The target is RaiA, a ribosome-associated translation inhibitor from Actinomycetota, and the sequence used may represent just one domain of the protein. The site lies mainly on a face of β-strands, together with a neighbouring loop and the edge of a helix.

Target sequence: MRIEVRGRNVEVTDEMREQVTQKFKRIGQQLSPLARVEVVLSEEQNPAIADKCVAEATLQMKGATLHAHEATPEMTHTIHELAEDVGRQVKRHREKRRKRSRTRRLVNEMRGRPPGGASASL

Starting nanobody (VHH) binder: QVQLVESGGGLVQPRGSLRLSCAASGFVSYIAMMSWYRQAPGKEREMVSTILISKGRTNYSDSVKGRFTISRDNAKNTVYLHMNSLKPEDTAVYYCNAHTMYGDPWGQGTQVTVSS

Predicted complex (target, then binder):
């Protein structure tokens, strides 16, 4: 999985980049190597806003685009919460795909179609 | 791109109540936080309330705490500001703001006037 980390109103330190990369590399192990995630780290500029450390992710994968966002007072916590949310969404998506694939195989077997064939009858 | 449209402003008596709405459209899945701000004539724009979209955690300025409540309806992509026990000092243009991956758009504002 390709992982891009970008800052908006915040300097992305090597530590922040390493934390994001490590967390999302684990998530990417469940996905195609063609999957891509952009993570944007930002700070809310208004001092009255306690949850100033914002992190957002857009994960592009086969058949879906997933979005997540989190904010807490501390960027380390925000990145952790973001990764947990993305991980849950990926798990939910993989379970839906597994069920659909099983159902398609059964239907194809009932109709005499070869399973997993490149049905270019698109 | 996110567009924000405020509504619900108007003229109200002291100790009255009013509900503001901020409807979001466009790339709404990019919104991490929505906020209400207000600006009285001759004053700087100030934060009134915030809500985190994912977890629903809210914050309030001290001047409105206990009188105002922010809430969300994610199905409608709308945030509300329920204003109770209104005071003449609450007279301002109220603005909706969103914190997103690509920018922090503002609505056009809605006027709230609390008259004696």

All structures and effects on binding described here came from prediction, not from laboratory tests. Residues are numbered sequentially along each chain, not by an antibody scheme, and every mutation was made in the binder.

## Lysine in place of Arg57

Arg57, in CDR2, formed a salt bridge with the target's Asp51 and a hydrogen bond to the backbone of its Ala71. With lysine there, predicted binding stayed about level, and the starting design was kept. Lysine preserved the salt bridge but not the hydrogen bond, which suggested that the charge mattered more.

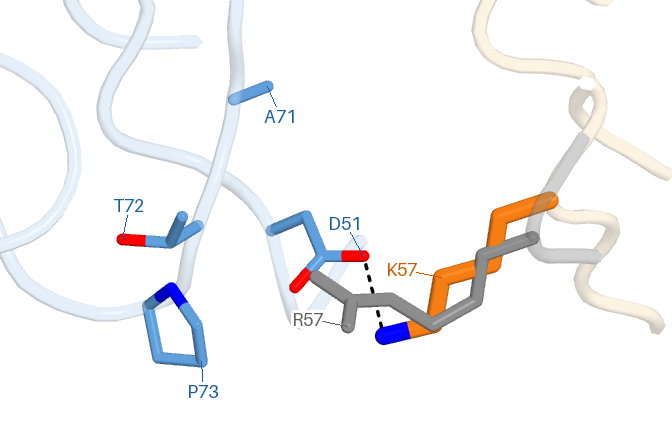
Lysine in place of Arg57 near the target's Asp51 and Ala71, with the old side chain gray, the new one orange and target residues blue. Each close-up shows one of several predicted models, with close polar atoms joined by dashes; only those that persist from model to model count as bonds in the text.

## Arginine in place of Thr50

Thr50, in CDR2, rested against Ile49 in the target's loop. Computationally, the arginine mutant bound far less well than the best design so far. It had no reliable placement on the target, perhaps because a long, charged side chain suited this close contact with a hydrophobic residue poorly.

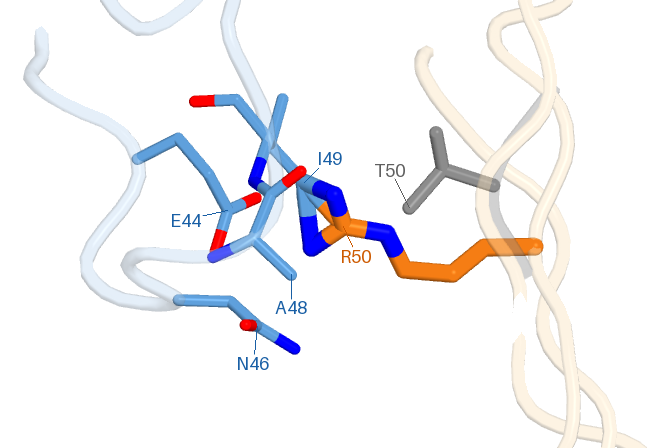
Arginine in place of Thr50, with the target's Glu44, Asn46, Ala48 and Ile49.

## Serine in place of Arg57

This mutation replaced the arginine that reached the target's Asp51 and Ala71 with a short, neutral side chain. If serine was used, the binder was predicted to bind worse. Its position on the target became uncertain. Unlike lysine, serine could offer Asp51 no opposite charge, which probably explained the difference.

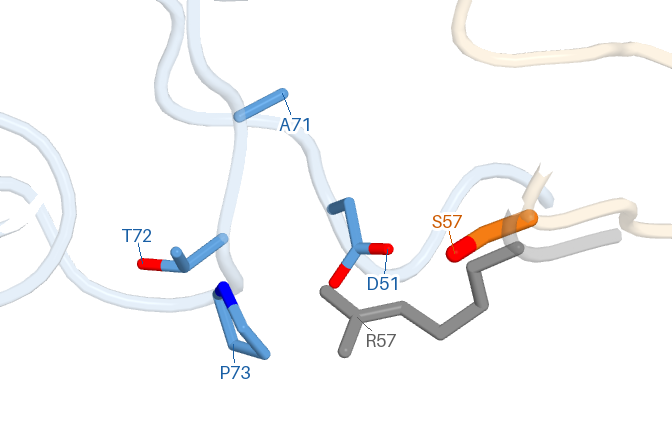
Serine in place of Arg57, with the target's Asp51, Ala71, Thr72 and Pro73.

## Glutamine in place of Ala32

Ala32, in CDR1, lay against the target's Glu56 and His69. Glutamine left the predicted hold on the target much looser than in the best design so far. No convincing complex emerged. A spot where a methyl group already touched the strands may have had no room for a longer side chain.

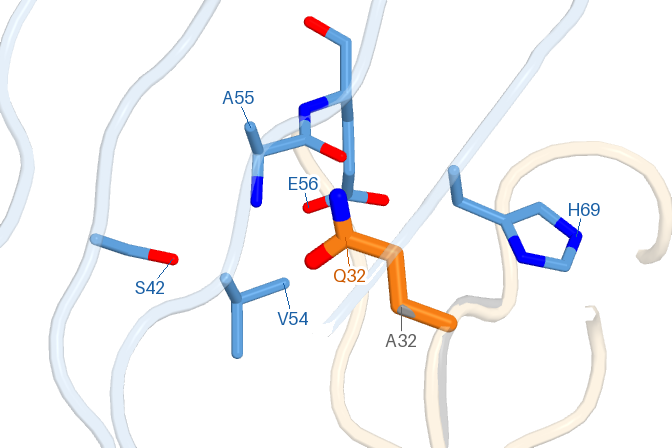
Glutamine in place of Ala32, laid onto the earlier pose, with the target's Val54, Glu56 and His69.

## Histidine in place of Leu52

Leu52, in CDR2, made contact with the target's Asp51 and Ala71. With histidine there, predicted binding fell sharply. The mutant did not settle into a dependable pose. Histidine might seem a natural partner for an aspartate, but the result suggested that this position needed nonpolar surface more than a polar ring.

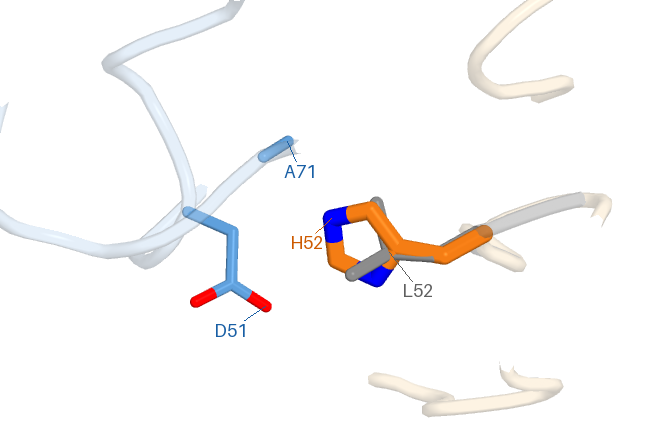
Histidine in place of Leu52, laid onto the earlier pose, with the target's Asp51 and Ala71.

## Glycine in place of Ser29

Ser29, in CDR1, sat against the target's His67. In the calculations, the glycine mutant compared very unfavorably with the best design so far. How it met the target was unclear. Glycine removes the side chain and frees the backbone, so both the contact and the shape of the loop may have suffered.

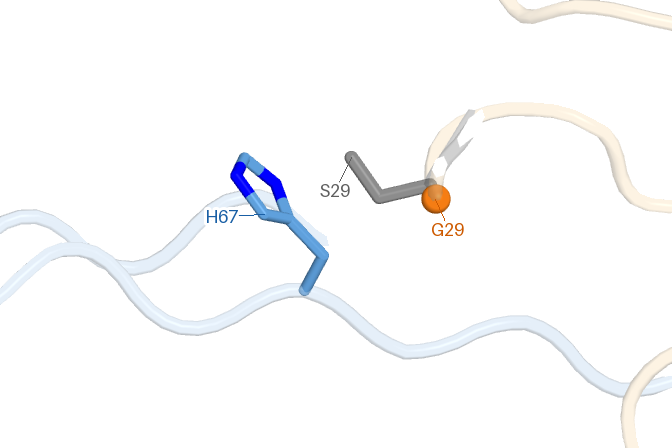
Glycine in place of Ser29, with the target's His67.

## Tyrosine in place of Arg57

Here an aromatic side chain replaced the arginine paired with the target's Asp51 and hydrogen-bonded to its Ala71. With tyrosine, the binder was expected to bind far worse. No trustworthy pose was found. Length and a hydroxyl group apparently could not stand in for a positive charge.

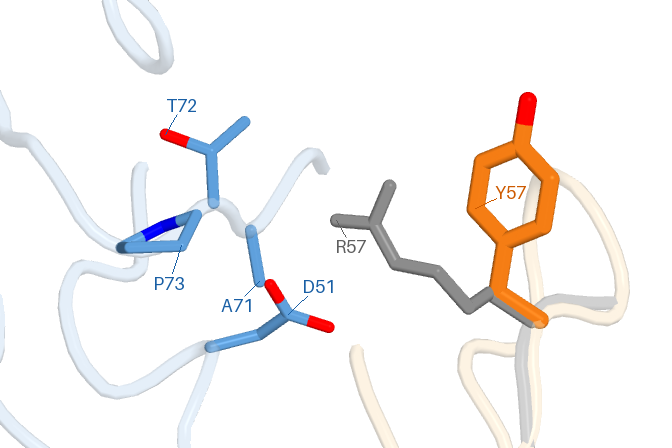
Tyrosine in place of Arg57, laid onto the earlier pose, with the target's Asp51, Ala71 and Pro73.

## Isoleucine in place of Ser54

Ser54, in CDR2, made a hydrogen bond to the backbone of the target's His69. Isoleucine left the modelled grip much weaker. The mutant could not be placed with confidence. Its side chain cannot form hydrogen bonds, and its branched bulk probably fitted badly against the polar edge of the strand.

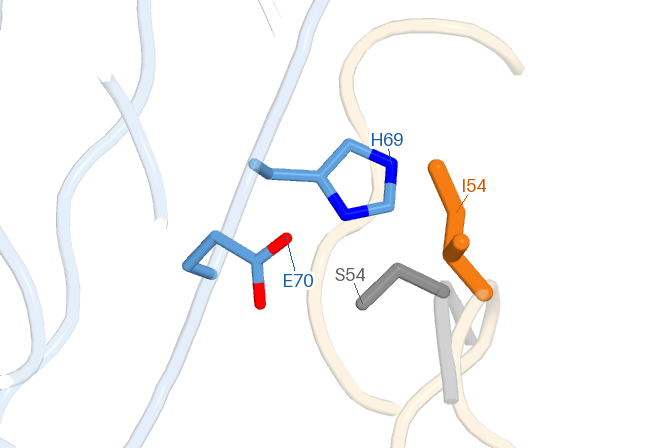
Isoleucine in place of Ser54, with the target's His69 and Glu70.

## Valine in place of Met33

Met33, in CDR1, leaned on the target's Ile49. With valine there, predicted binding dropped steeply, and the arrangement of the complex became uncertain. Both residues are hydrophobic, so the likelier cause was shape, since valine is short and branched where methionine is long and flexible.

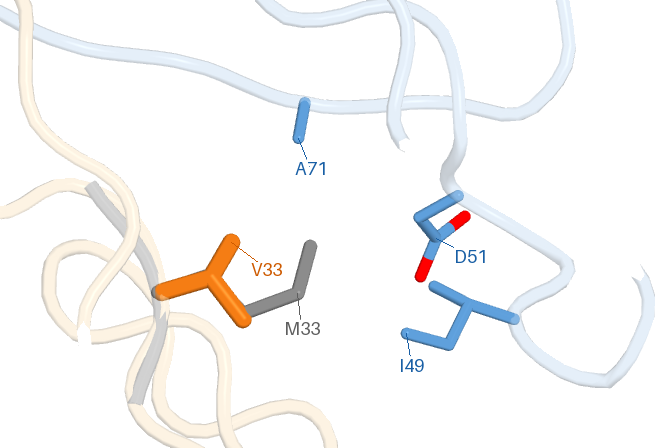
Valine in place of Met33, laid onto the earlier pose, with the target's Ile49, Asp51 and Ala71.

## Proline in place of Arg57

Proline replaced the arginine that engaged the target's Asp51 and the backbone of its Ala71. Computationally, this mutant bound far less well than the best design so far. It had no well-defined pose. Like serine and tyrosine, proline lacked the charge, and its ring may also have distorted the CDR2 backbone.

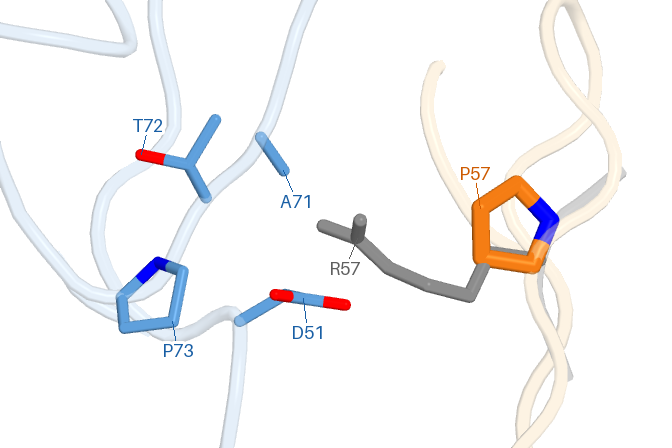
Proline in place of Arg57, laid onto the earlier pose, with the target's Asp51, Ala71 and Pro73.

## Tryptophan in place of Asp104

Asp104, in CDR3, formed a salt bridge with the target's Arg8 but also lay near the like charge of its Glu44. If tryptophan was substituted, the binder was predicted to bind much worse. No credible placement remained. Any relief from repulsion was probably outweighed by losing the salt bridge and adding a large ring among charged residues.

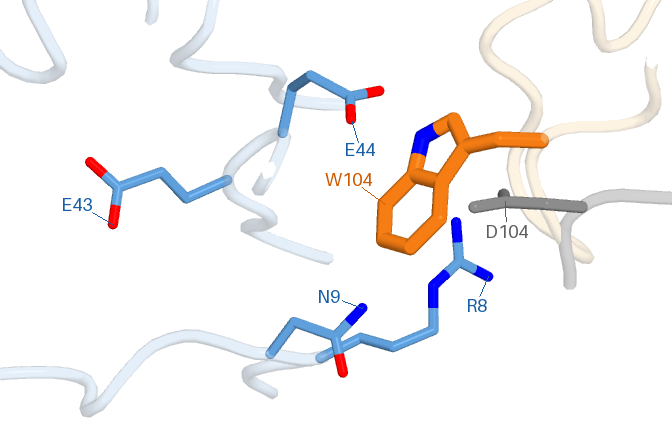
Tryptophan in place of Asp104, with the target's Arg8, Asn9, Glu43 and Glu44.

## Leucine in place of Tyr30

Tyr30, in CDR1, packed against the target's His67. Leucine left the predicted hold far tighter, and this mutant became the best design so far.

Leucine kept the His67 contact, and the visible changes lay elsewhere. The binder's Met33 switched from the target's Ile49 to Glu44, its His99 gained a hydrogen bond to the target's Glu56, and its Met101 reached the target's Glu38. The binder's Asp104 was no longer close to the target's Glu44, while Arg57 gave up its hydrogen bond to the target's Ala71. The smaller side chain may have let the whole binder seat differently, though the local contact alone did not explain the gain.

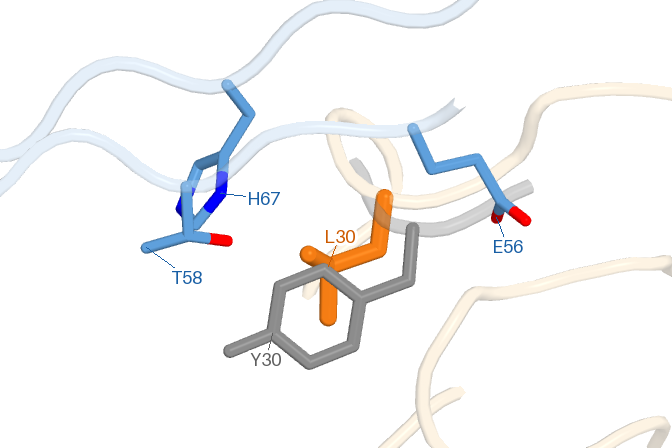
Leucine in place of Tyr30, with the target's Glu56, Thr58 and His67.

## Phenylalanine in place of Leu52

In the design carrying Leu30, the binder's Leu52 still touched the target's Asp51 and Ala71. With phenylalanine there, predicted binding rose, and the mutation was carried forward.

The ring kept those contacts and extended to the target's Ile49 and Val54, while the binder's Asn59 came to rest on the target's Ala48. Phenylalanine probably filled a largely hydrophobic patch that leucine had only partly covered. Histidine had fared badly here in the starting design, so a ring alone did not seem sufficient.

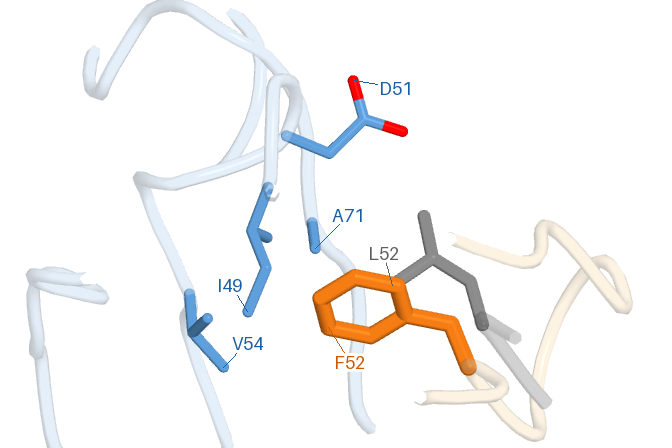
Phenylalanine in place of Leu52, with the target's Ile49, Asp51, Val54 and Ala71.

## Leucine in place of Thr100

Thr100, in CDR3, made a hydrogen bond through its backbone to the target's Arg8. In the calculations, the leucine mutant bound far less well than the best design so far. Its pose was unreliable. A backbone bond need not depend on the side chain, so the contact did not explain the loss directly, but leucine may have changed the loop's shape.

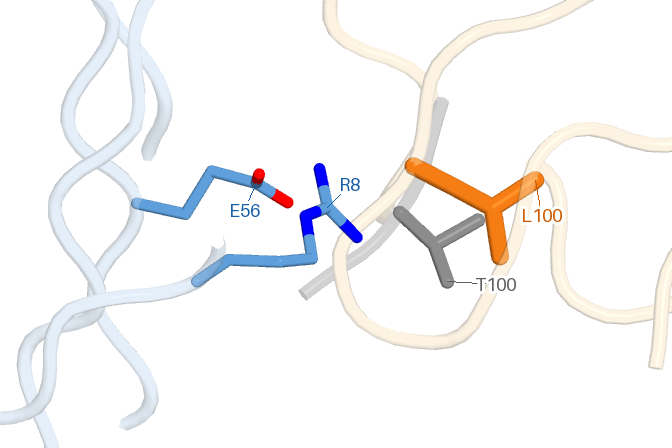
Leucine in place of Thr100, with the target's Arg8 and Glu56.

## Serine in place of Gly103

Gly103, in CDR3, only grazed the target's Arg8. With serine, the binder was expected to bind much worse. Serine made no consistent contact with the target. The binder's Tyr102 also lost a hydrogen bond to the target's Thr58, and its Asn59 left the target's Ala48. Glycine may have allowed a backbone turn that positioned its neighbours.

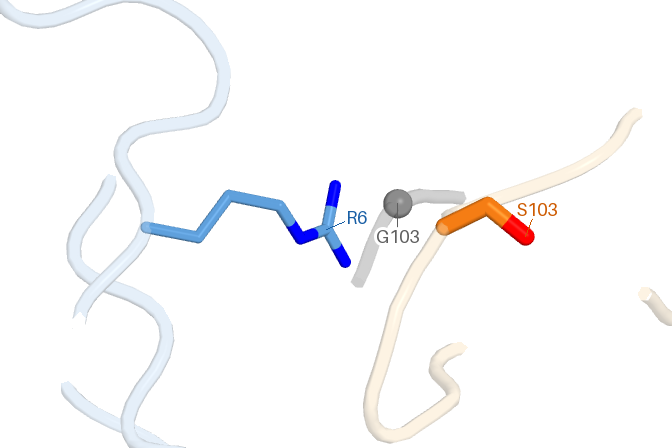
Serine in place of Gly103, with the old binder laid onto the new pose and the target's Arg6 drawn.

## Arginine in place of Met101

Met101, in CDR3, lay across the target's Glu38, Val40, Glu56, Ala57 and Thr58, and its backbone made hydrogen bonds to the target's Arg6 and Glu56. Arginine left the predicted hold far looser. No dependable complex was obtained. Despite the nearby glutamates, this spot appeared to favor an uncharged side chain lying snugly on the strands.

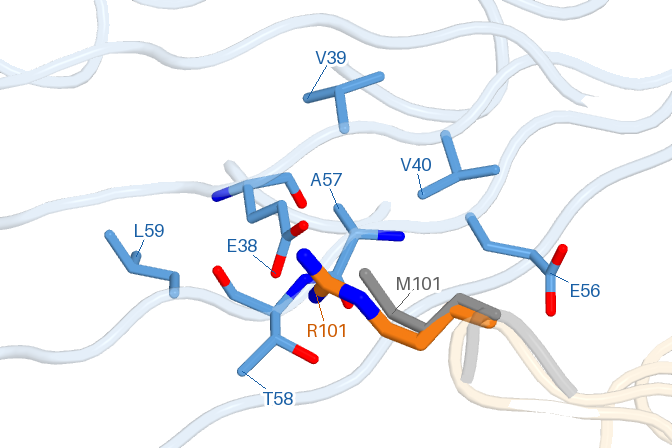
Arginine in place of Met101, laid onto the earlier pose, with the target's Glu38, Val40, Glu56, Ala57 and Thr58.

## Lysine in place of His99

His99, in CDR3, was by then hydrogen-bonded to the target's Arg8, Glu44 and Glu56. With lysine there, predicted binding went up, and the mutation joined Leu30 and Phe52 in the best design so far.

Lysine formed a salt bridge with the target's Glu44, made a hydrogen bond to Ser42 and packed along Glu44 and Val54. These gains apparently outweighed both the lost histidine bonds and the nearby positive charge of the target's Arg8.

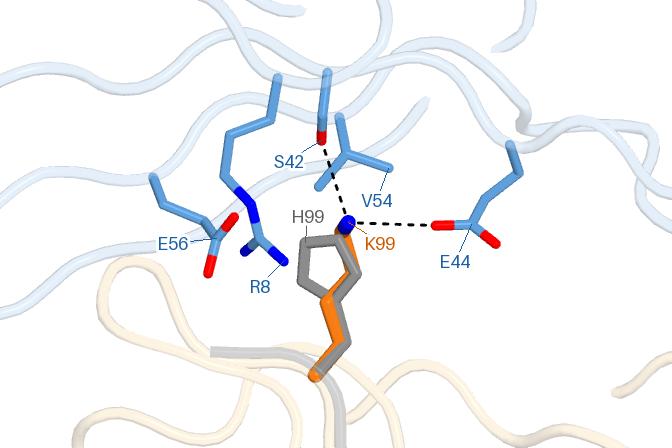
Lysine in place of His99, with the target's Arg8, Ser42, Glu44, Val54 and Glu56.

## Leucine in place of Phe52

This mutation restored the original residue where Phe52 covered the target's Ile49, Asp51, Val54 and Ala71. Computationally, the mutant bound far less well than the best design so far, and phenylalanine stayed. No secure pose was found, which supported the value of the larger side chain. Leucine had been workable before Lys99 arrived, so the two positions, both touching the target's Val54, may have depended on each other.

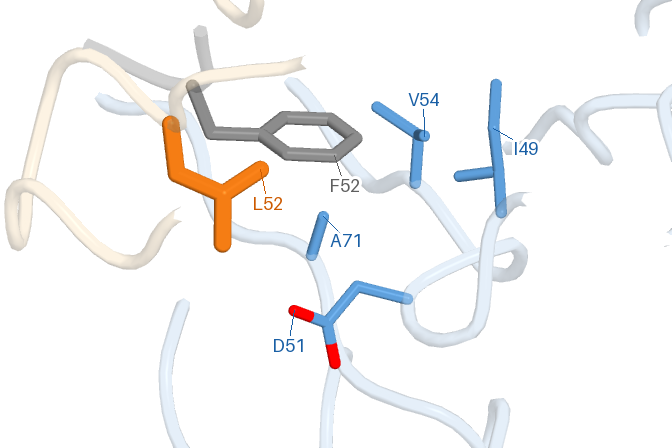
Leucine in place of Phe52, with the target's Ile49, Asp51, Val54 and Ala71.

## What the predictions favored

The best design overall carried leucine in place of Tyr30, phenylalanine in place of Leu52 and lysine in place of His99. It was predicted to bind far better than the starting design, with a confidently modelled interface.

Final binder: QVQLVESGGGLVQPRGSLRLSCAASGFVSLIAMMSWYRQAPGKEREMVSTIFISKGRTNYSDSVKGRFTISRDNAKNTVYLHMNSLKPEDTAVYYCNAKTMYGDPWGQGTQVTVSS

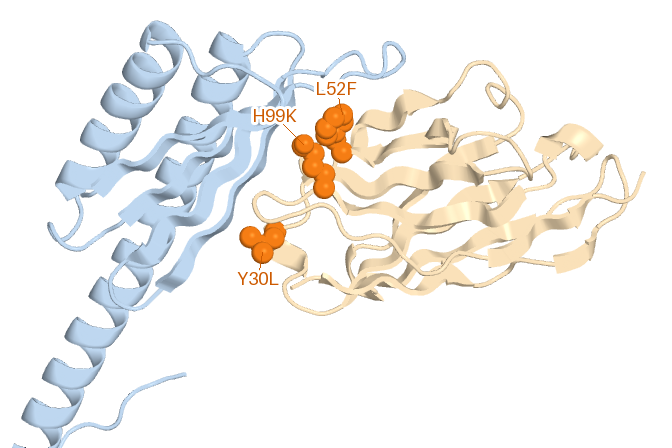
The whole final complex, with the target pale blue, the binder pale orange and the side chains that differ from the start as orange spheres.

The predictions favored nonpolar side chains of particular sizes at the main packing positions. These were phenylalanine at binder position 52 over the target's Ile49, Val54 and Ala71, leucine at 30 against its His67, and methionine at 101 across the strands around its Val40.

They also favored matched charges: lysine at binder position 99 for the target's Glu44, arginine or lysine at 57 for its Asp51, and aspartate at 104 for its Arg8. The binder's Lys55 paired with the target's Glu70 and Glu81, and its Tyr102 hydrogen-bonded to Glu38 and Thr58, though neither position was varied.

The models argued against adding bulk at the binder's Ala32, Thr50, Ser54, Thr100 or Gly103, and against shortening Ser29 or Met33, although each warning rested on a single substitution. They also disfavored a neutral residue at 57, histidine at 52 and arginine at 101. On this acid-rich face, an added positive charge was predicted to help where it formed a salt bridge, and to hurt where it replaced a residue that served mainly to pack.